The target is the endoribonuclease YbeY from the Patescibacteria group, a member of a widespread bacterial enzyme family involved in ribosomal RNA maturation.

Target sequence: MAKSVNKKNFEILNKTKTNSSIDELVFADVKSAVLGNDYELSLVIVGKNEIRRLNKSYRNVDEATDILSFTVSGKEGEIFLCPEIALKEAPRFGRNYDNFMKFLFIHGLTHLKGFEHSSKMESEEKKTRKKFRV

The binder is a small helical protein of 69 residues.

Starting binder sequence: MMKIEELLKILKKEVPKFMAQGAGYQWKKRYNRIKEKYENGEDLDEILAQLEEMAEYVEEFKKQEPYHR

The predicted pose of the binder on its target:
């Protein structure tokens, strides 16, 4: 099965054939810090073809991307993260893979908390990254 | 009662469509939770409200533009 971690209200599902190499306990801690324990989140690790299909279906952009974050309700969400694209893009941000995956996850969580791209969102993200040494 | 079963049938068909696209994992969990409550004979008014809410959110999800980096 493509499932790796299932803590209360946080589930990580890996749909790829490779190990994502993420520290799942840290990801769970970050999710709890940003969205709280009661927020129900699925983090889905996908390949570039799968995230490209999602991006085309929901944004009309026929390109792979590193992350997509979906609101399901006020207390539920799904984040799709593509390690292949993240690995390729991480150097452009001056980050190694492990750090960039956390960077992206924090970014997605901050959106699900209710922030749009803004200086206020950047401030929130920076607080979280500082807390988790990202 | 008839409306509850009708909504369960509709949502049973909708969730697999998202799952085939690689989405809708939270919808599957929510559907299963509500269905279990219904099968256990729990509060029917609450179950109907939850199904109507889920149906509304499913329609909003279909139209959603997700966040990206």
């Amino acid at each position: 099965m493509a499932k790796s971690v299932n803590k209360k209200n946080f589930e990580i599902l890996n749909k790829t054939k490779t190990n994502s190499s993420i520290d799942e306990l840290v990801f769970a801690d970050v999710k709890s810090a940003v969205l709280g324990n009661d927020y129900e989140l699925s983090l889905v690790i996908v390949g570039k073809n799968e995230i490209r299909r999602l991006n085309k279906s929901y944004r009309n952009v026929d390109e792979a991307t590193d992350i997509l974050s979906f609101t399901v309700s006020g207390k539920e969400g799904e984040i799709f993260l593509c390690p292949e694209i993240a690995l390729k893009e991480a150097p452009r941000f001056g980050r190694n893979y492990d750090n960039f995956m956390k960077f992206l996850f924090i970014h997605g969580l901050t959106h699900l908390k209710g922030f749009e791209h803004s200086s206020k969102m950047e401030s929130e993200e920076k607080k979280t990254r500082k807390k988790f040494r990202v | 009662m008839m409306k509850i079963e009708e909504l369960l049938k509709i949502l049973k068909k909708e969730v697999p469509k998202f799952m085939a696209q690689g989405a809708g994992y939270q919808w599957k969990k929510r559907y299963n939770r509500i269905k279990e409550k219904y099968e256990n004979g729990e509060d029917l008014d609450e179950i109907l409200a939850q199904l109507e809410e889920m149906a509304e959110y499913v329609e909003e999800f279909k139209k959603q533009e997700p966040y990206h980096r």

The site on the target joins a group of strands to nearby helices and loops. Tyr58, Phe70, Phe80, Leu13, Val44 and Val72 give it an oily, partly aromatic surface. Acidic residues lie around that surface: Glu11, Glu40, Glu76 and Glu78 on the strands, Asp66 in a loop, and Glu89 on a helix. The binder's second helix lies along the strands, its third helix reaches Val72 and Ser73, and its C-terminal tail runs past Arg59 toward His107 and Asp66. Everything below, structures and outcomes alike, was computed by a model and not measured, so whether any of these proteins really binds is unknown. Each candidate was compared with the working design, meaning the best one so far.

The first candidate was R33K/H68I, and in it the predicted bond with the target was weaker than in the working design, which stayed as it was. In the working design, the binder's Arg33, on helix 2, formed a salt bridge with the target's Glu40. His68, in the tail, hydrogen-bonded to Arg59 and lay against it, while its backbone bonded to His107. The model placed neither new side chain reliably. Isoleucine cannot replace a side-chain hydrogen bond, which may have contributed, but the two changes came together and neither can be blamed alone.

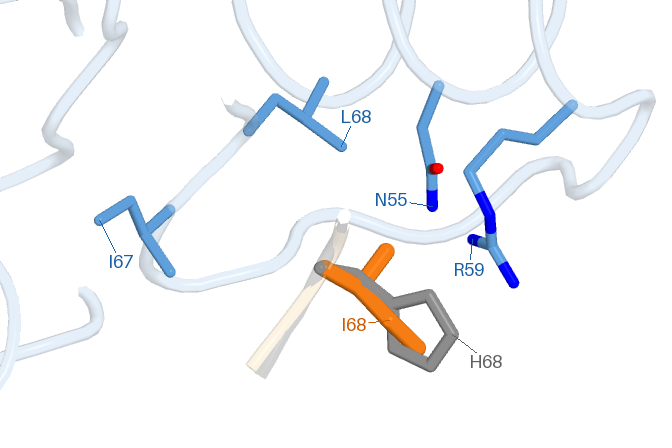
Close-up of H68I, with the old side chain in gray, the new one in orange, and the target's Asn55, Arg59, Ile67 and Leu68 in blue. Here and below, any dashes link polar atoms that lie close in one sampled model; the discussion ignores those that don't recur across predictions.

Next came A23T, in the loop before helix 2. It looked like a better binder than the working design, by prediction, and was carried forward. Ala23 had only grazed the target's Leu54, Glu78 and Phe80. Thr23 hydrogen-bonded to Tyr58 and rested against Tyr58, Phe70 and Phe80. Threonine offers both a hydroxyl and a methyl group, which probably suited a pocket that is oily but has a tyrosine in it. The backbone bond from His68 to His107 was lost, apparently at an affordable price.

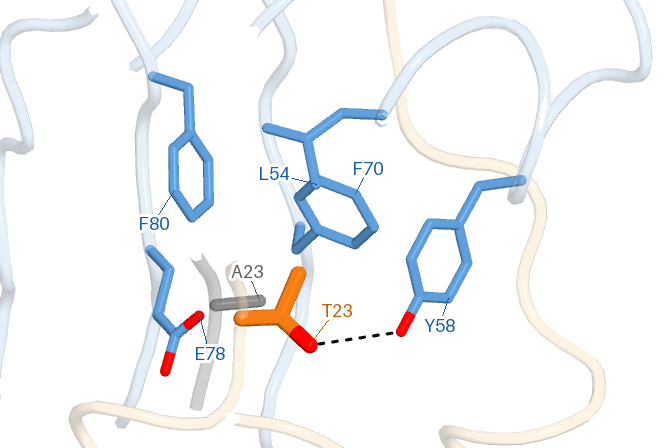
Close-up of A23T, with the target's Leu54, Tyr58, Phe70, Glu78 and Phe80.

Think of the third candidate, Q26M, as a predicted downgrade to binding; the working design kept its glutamine. Gln26, on helix 2, had touched Glu40, Val72 and Glu78 and hydrogen-bonded to Ser42. Met26 kept those neighbors and added contact with Ser42 and Glu76, and its backbone still bonded to Glu78. What it could not keep was the side-chain hydrogen bond, a plausible cost in this setting. Small gains by Tyr25, Tyr67 and His68 did not make up the difference.

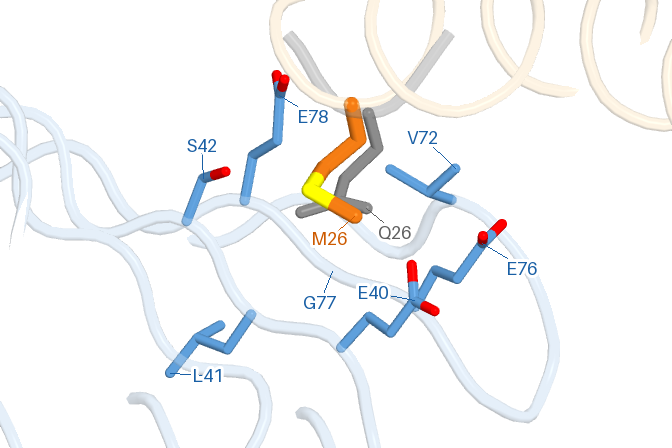
Close-up of Q26M, with the target's Glu40, Leu41, Ser42, Val72, Glu76, Gly77 and Glu78.

W27N, one position along the same helix, was no gain and no loss in the model's estimate, and the working design was left unchanged. Trp27 had lain against the target's Val72, whereas Asn27 only brushed Val72 and Glu78. Elsewhere, Tyr67 gained contact with Ser69 and Phe61 lost contact with Tyr58. A large aromatic contact had gone without a predicted penalty, and the contacts do not say why.

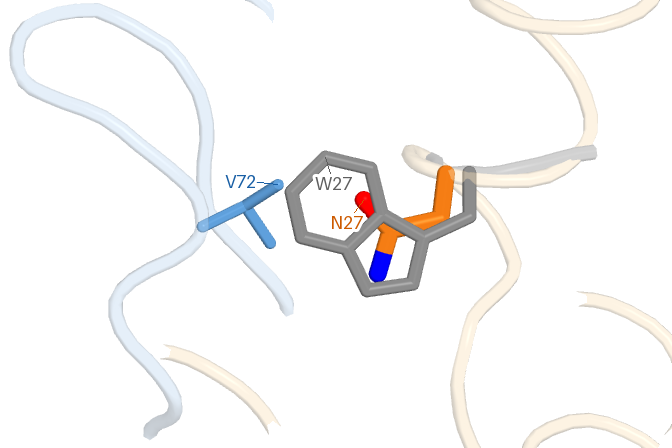
Close-up of W27N, with the target's Val72.

With Y25L, also on helix 2, predicted binding to the target was reduced, tentatively, and the change was not kept. Tyr25 had been wedged among Leu13, Val44, Glu78 and Phe80, with a hydrogen bond to Lys15. Leu25 touched only Ser42, although its backbone still bonded to Glu78. Leucine is oily but has neither the ring nor the hydroxyl, so losing that broad contact and the bond to Lys15 probably hurt. New contacts from Gln26 to Ser42 and from Tyr67 to Ser69 were not enough.

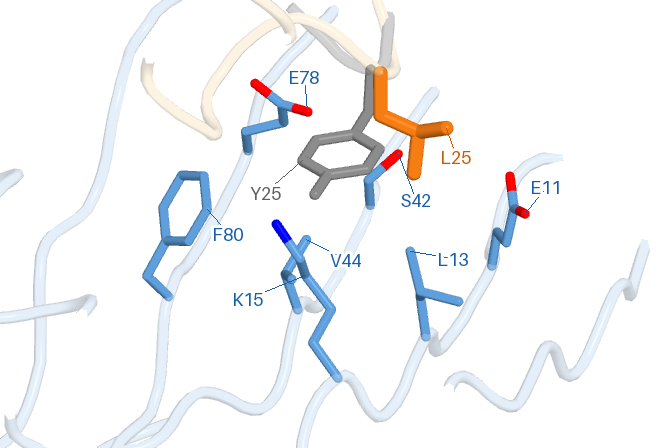
Close-up of Y25L, with the target's Glu11, Leu13, Lys15, Ser42, Val44, Glu78 and Phe80.

In the R30V candidate, the predicted bond with the target was stronger than in the working design, so Val30 was carried forward. Arg30, on helix 2, had formed a salt bridge with the target's Glu76; Val30 merely skimmed that residue. Around it, Tyr25 gained contact with Lys15 but lost it with Glu78, Gln26 gained a hydrogen bond to Glu40, and Tyr57 came to rest on Val72. Giving up a salt bridge would not normally be expected to help, and these modest rearrangements do not fully explain the gain.

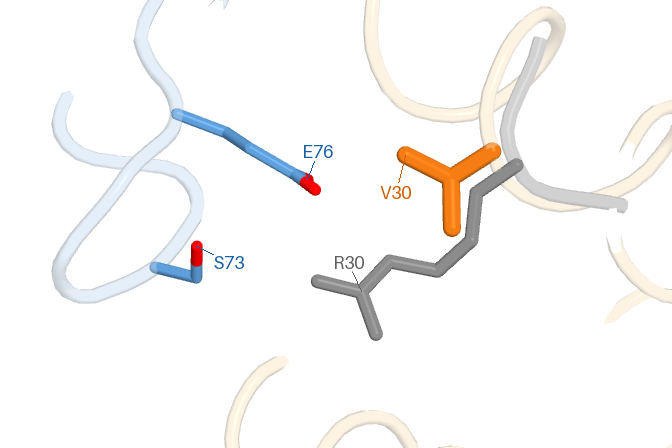
Close-up of R30V, with the target's Ser73 and Glu76.

Q26M was then tried again, now beside Val30, and it looked like a far worse binder than the working design, by prediction. Glutamine stayed. By this point Gln26 hydrogen-bonded to both Glu40 and Ser42. Met26 lost both bonds in exchange for contact with Leu41, Ser42 and Glu76. Tyr57 also lost its contact with Val72 and its side-chain bond to the backbone of Gly74, and Thr23 lost contact with Phe70. With more polar bonds to lose, the swap may have cost more than before.

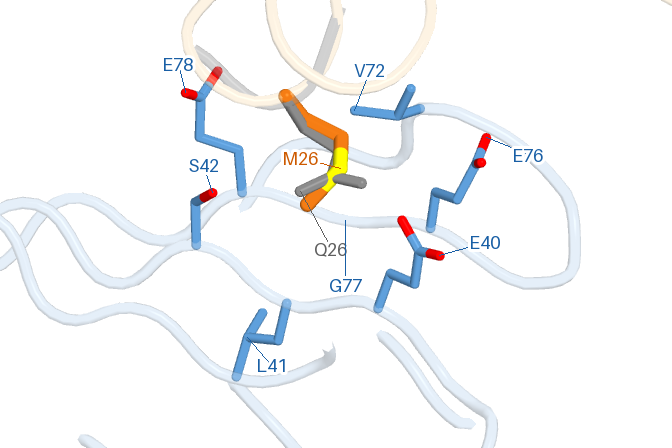
Close-up of Q26M in the design carrying Val30, with the target's Glu40, Leu41, Ser42, Val72, Glu76, Gly77 and Glu78.

Think of K3T, near the start of helix 1, as a large predicted downgrade to binding. The working design kept Lys3. That lysine had no steady contact with the target, and the model gave no trustworthy position for Thr3. The contacts therefore leave this result unexplained; it is a reminder that a residue away from the interface can still matter to a prediction.

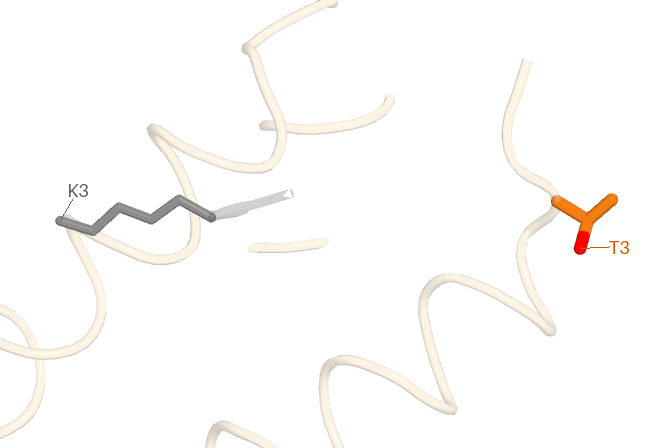
Close-up of K3T, with the variant laid onto the earlier design's pose and no target residue close enough to be drawn.

W27Q was a drop: it was predicted to bind the target far worse, and Trp27 stayed. The tryptophan's known role was its contact with Val72. Gln27 had no dependable placement, so its own contacts cannot be read. Glutamine is polar and has no ring, which makes it a poor substitute against an oily valine, though W27N had earlier passed without penalty in a design that still had Arg30.

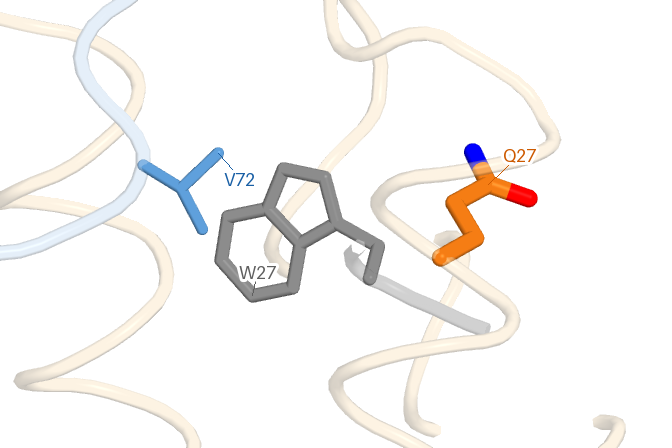
Close-up of W27Q, with the variant laid onto the earlier design's pose and the target's Val72.

After R69Q, at the very end of the binder's tail, predicted binding to the target was greatly reduced, tentatively, and the arginine was retained. Arg69 had formed salt bridges with the target's Asp66 and Glu89 and lain against Phe93 and Leu104, despite having the like-charged Arg92 nearby. No clear position emerged for Gln69. Glutamine carries no charge, so it cannot form those salt bridges, and that is the likeliest reason for the fall.

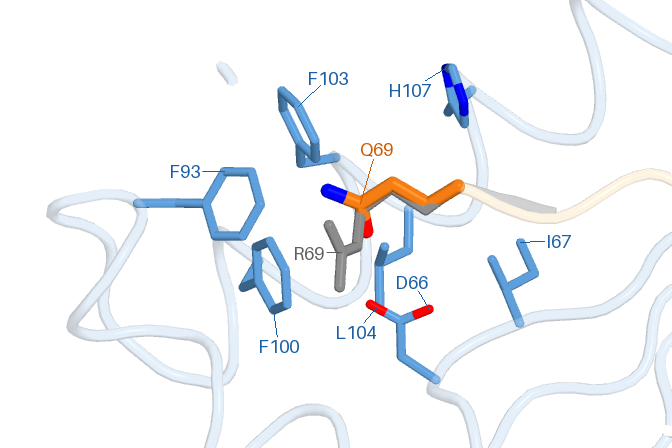
Close-up of R69Q, with the target's Asp66, Ile67, Phe93, Phe100, Phe103, Leu104 and His107.

In the Q64L candidate, the predicted bond with the target was far weaker than in the working design, which kept its glutamine. Gln64, in the loop after helix 3, had lain against Phe70 and Thr71, and its side chain had hydrogen-bonded to the backbone of Thr71. Leu64 kept only the contact with Phe70. Leucine's side chain cannot hydrogen-bond, and that loss probably outweighed its oilier character.

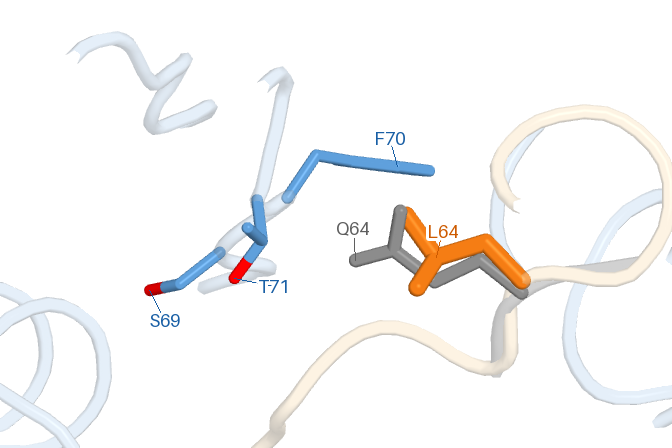
Close-up of Q64L, with the target's Ser69, Phe70 and Thr71.

T23N returned to the loop before helix 2, and it looked like a far worse binder than the working design, by prediction. Thr23 remained. It had been bonding to Tyr58 and touching Tyr58, Phe70 and Phe80. Asn23 could not be placed with confidence. Asparagine can hydrogen-bond too, but it lacks threonine's methyl group and is more polar, which may suit these aromatic neighbors poorly.

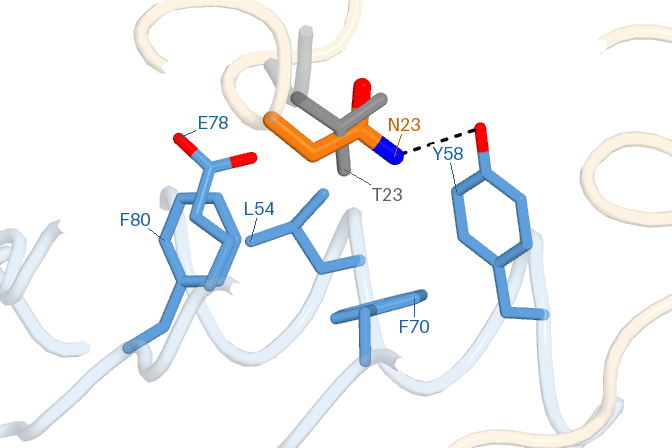
Close-up of T23N, with the target's Leu54, Tyr58, Phe70, Glu78 and Phe80.

Think of K29T, on helix 2, as another large downgrade to predicted binding; the lysine stayed. Lys29 had formed a salt bridge with the target's Glu11, and Thr29 only skimmed that residue. Thr23 also lost contact with Phe70, and Tyr57 lost its side-chain bond to the backbone of Gly74. The simplest inference is that an uncharged, shorter side chain could not replace the attraction to Glu11.

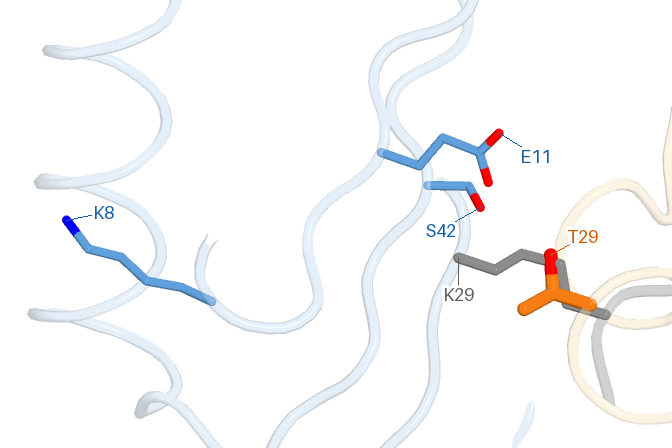
Close-up of K29T, with the target's Lys8, Glu11 and Ser42.

Y25K was a drop as well, predicted to bind the target far worse, and Tyr25 was kept. The tyrosine was then touching Leu13, Lys15, Val44 and Phe80 and hydrogen-bonding to Lys15. Lys25 had no reliable position. Lysine has no aromatic ring, and it would bring a positive charge to a place where the target already has Lys15, so a loss is chemically reasonable. Together with Y25L, this suggests that neither oiliness alone nor a charge replaces the tyrosine.

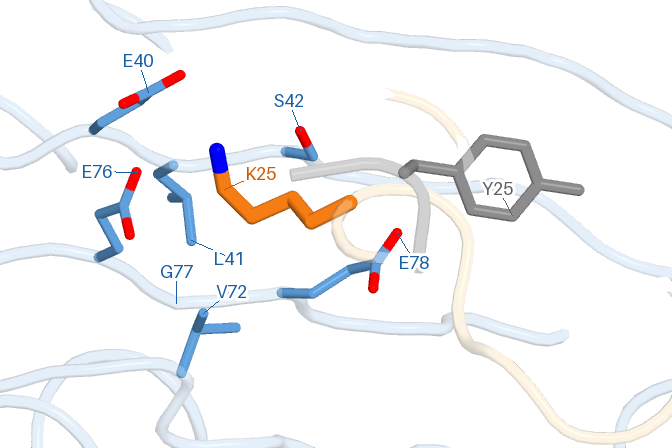
Close-up of Y25K, with the target's Glu40, Leu41, Ser42, Val72, Glu76, Gly77 and Glu78.

For Q26M/Q50E, predicted binding to the target was improved, tentatively, and both changes were carried forward. Met26 again gave up the glutamine's hydrogen bonds to Glu40 and Ser42 while touching Glu40, Leu41, Ser42, Val72, Glu76 and Glu78. Gln50, on helix 3, had made no steady contact; Glu50 sat near Glu76, a pairing of like charges. Tyr25 gained contact with Glu78, and Met54 gained contact with Ser73. On this same background Q26M alone had fared far worse, so the gain needed the pair, or perhaps Q50E alone, which was never tested. The contacts do not explain how Glu50 would help.

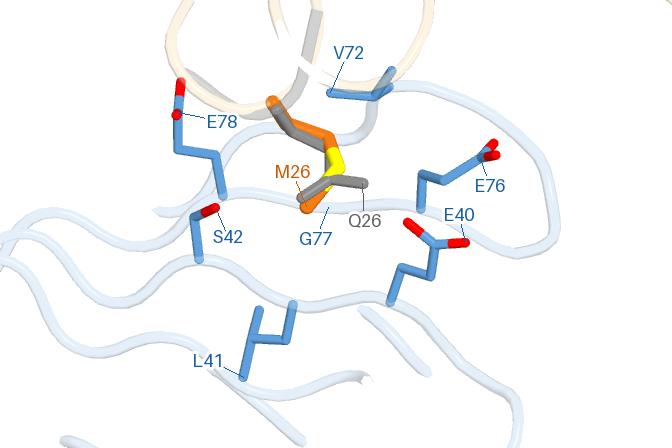
Close-up of Q26M as made in the paired candidate, with the target's Glu40, Leu41, Ser42, Val72, Glu76, Gly77 and Glu78.

W27N was then tried on the updated design, and there the predicted bond with the target was far weaker than in the working design. Trp27 stayed, still resting on Val72. Asn27 had no settled position this time. The same change had been neutral earlier, so the value of the tryptophan seems to depend on its surroundings; the contacts do not show which neighbor made the difference.

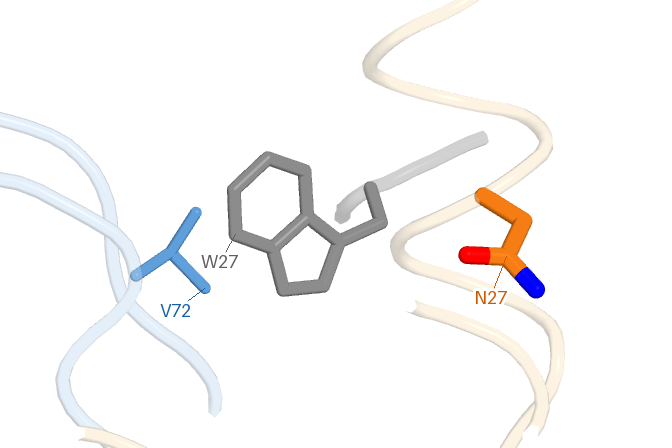
Close-up of W27N in the updated design, with the variant laid onto the earlier design's pose and the target's Val72.

Y57W, on helix 3, looked like neither a better nor a worse binder than the working design, by prediction, and the tyrosine was kept. Tyr57 had lain against Val72 and Ser73. Trp57 held both contacts and added Thr71. Both side chains are large and aromatic, which may be why the exchange made so little difference.

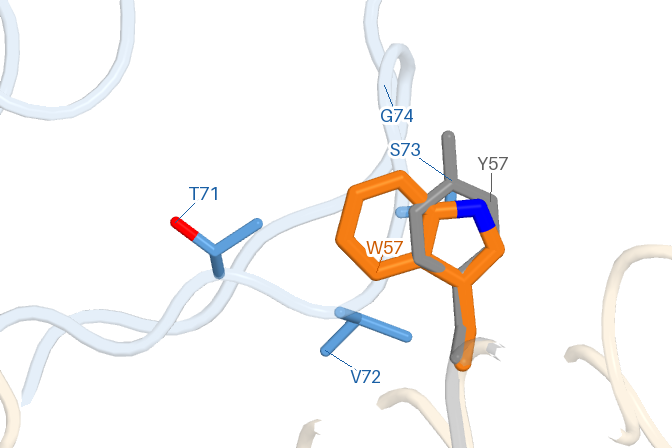
Close-up of Y57W, with the target's Thr71, Val72, Ser73 and Gly74.

Think of M26E/W27F as a large downgrade to predicted binding; Met26 and Trp27 both remained. Glu26 did hydrogen-bond to Ser42, through both its side chain and its backbone, but it also put a negative charge near Glu40. Phe27 still rested on Val72. Lys29 gained a hydrogen bond to Ser42, while Tyr25 lost contact with Lys15 and Val30 with Glu76. Repulsion between Glu26 and Glu40 is a reasonable suspect, but the paired changes were not separated.

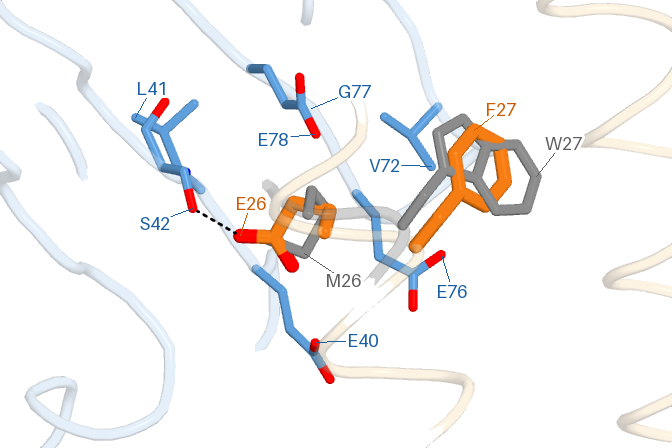
Close-up of M26E/W27F, with the target's Glu40, Leu41, Ser42, Val72, Glu76, Gly77 and Glu78.

F18Y, on helix 1, was a drop, predicted to bind the target far worse, and the phenylalanine stayed. Phe18 had only grazed the target's Tyr58, and Tyr18 could not be placed reliably. The change adds just a hydroxyl to the ring, and such a slight contact does not account for so large a fall.

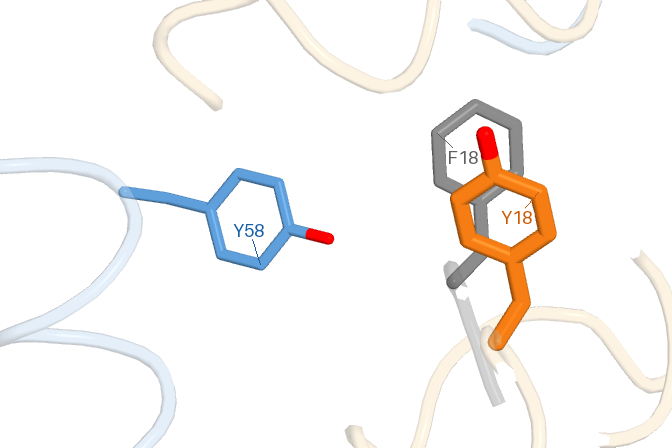
Close-up of F18Y, with the target's Tyr58.

The best design overall was therefore the one carrying A23T, R30V, Q26M and Q50E, predicted to bind far better than the starting binder.

Final binder sequence: MMKIEELLKILKKEVPKFMAQGTGYMWKKVYNRIKEKYENGEDLDEILAELEEMAEYVEEFKKQEPYHR

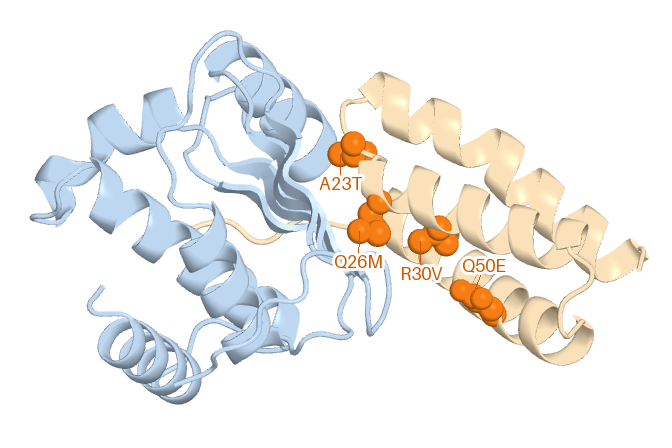
The whole final complex, with the target in pale blue, the binder in pale orange, and the side chains that differ from the start as orange spheres.

What does this target want from a binder? The predictions favor a second helix that lays a broad aromatic residue among Leu13, Lys15, Val44 and Phe80. Tyrosine at position 25 did this, and both leucine and lysine were poorer. Just before it, position 23 favors a small side chain that is partly oily and partly polar: threonine beat alanine, and asparagine fell well short of threonine. At position 29, a positive charge facing Glu11 is favored over threonine.

The tail needs its polar partners. Position 69 favors arginine, facing Asp66 and Glu89, and position 64 favors glutamine, which can bond to the backbone of Thr71 as leucine cannot. Arg33 and His68 are sensible to keep, but they were changed only together, so their separate worth is unknown.

Over Val72, position 57 accepts either tyrosine or tryptophan. Tryptophan is the safer choice at position 27: asparagine was neutral in an early design but far worse later, glutamine was far worse, and phenylalanine was tried only alongside M26E.

Some lessons depend on context. Methionine at position 26 was favored only together with glutamate at position 50, and it was unfavorable alone in both designs where it was tried. Valine at position 30 was favored over arginine even though it gave up a salt bridge with Glu76, so an acidic neighbor does not always call for a basic residue. Lys3 and Phe18 also seem best left alone, for reasons the contacts do not reveal.

What to avoid, then, is removing the charges that face Glu11, Asp66 and Glu89, trading the bond to Thr71 for oiliness, or shrinking the aromatic residue at position 25. Adding negative charge beside Glu40 is also suspect, though that rests on a paired change. These are the model's preferences, and only experiment can show whether they hold.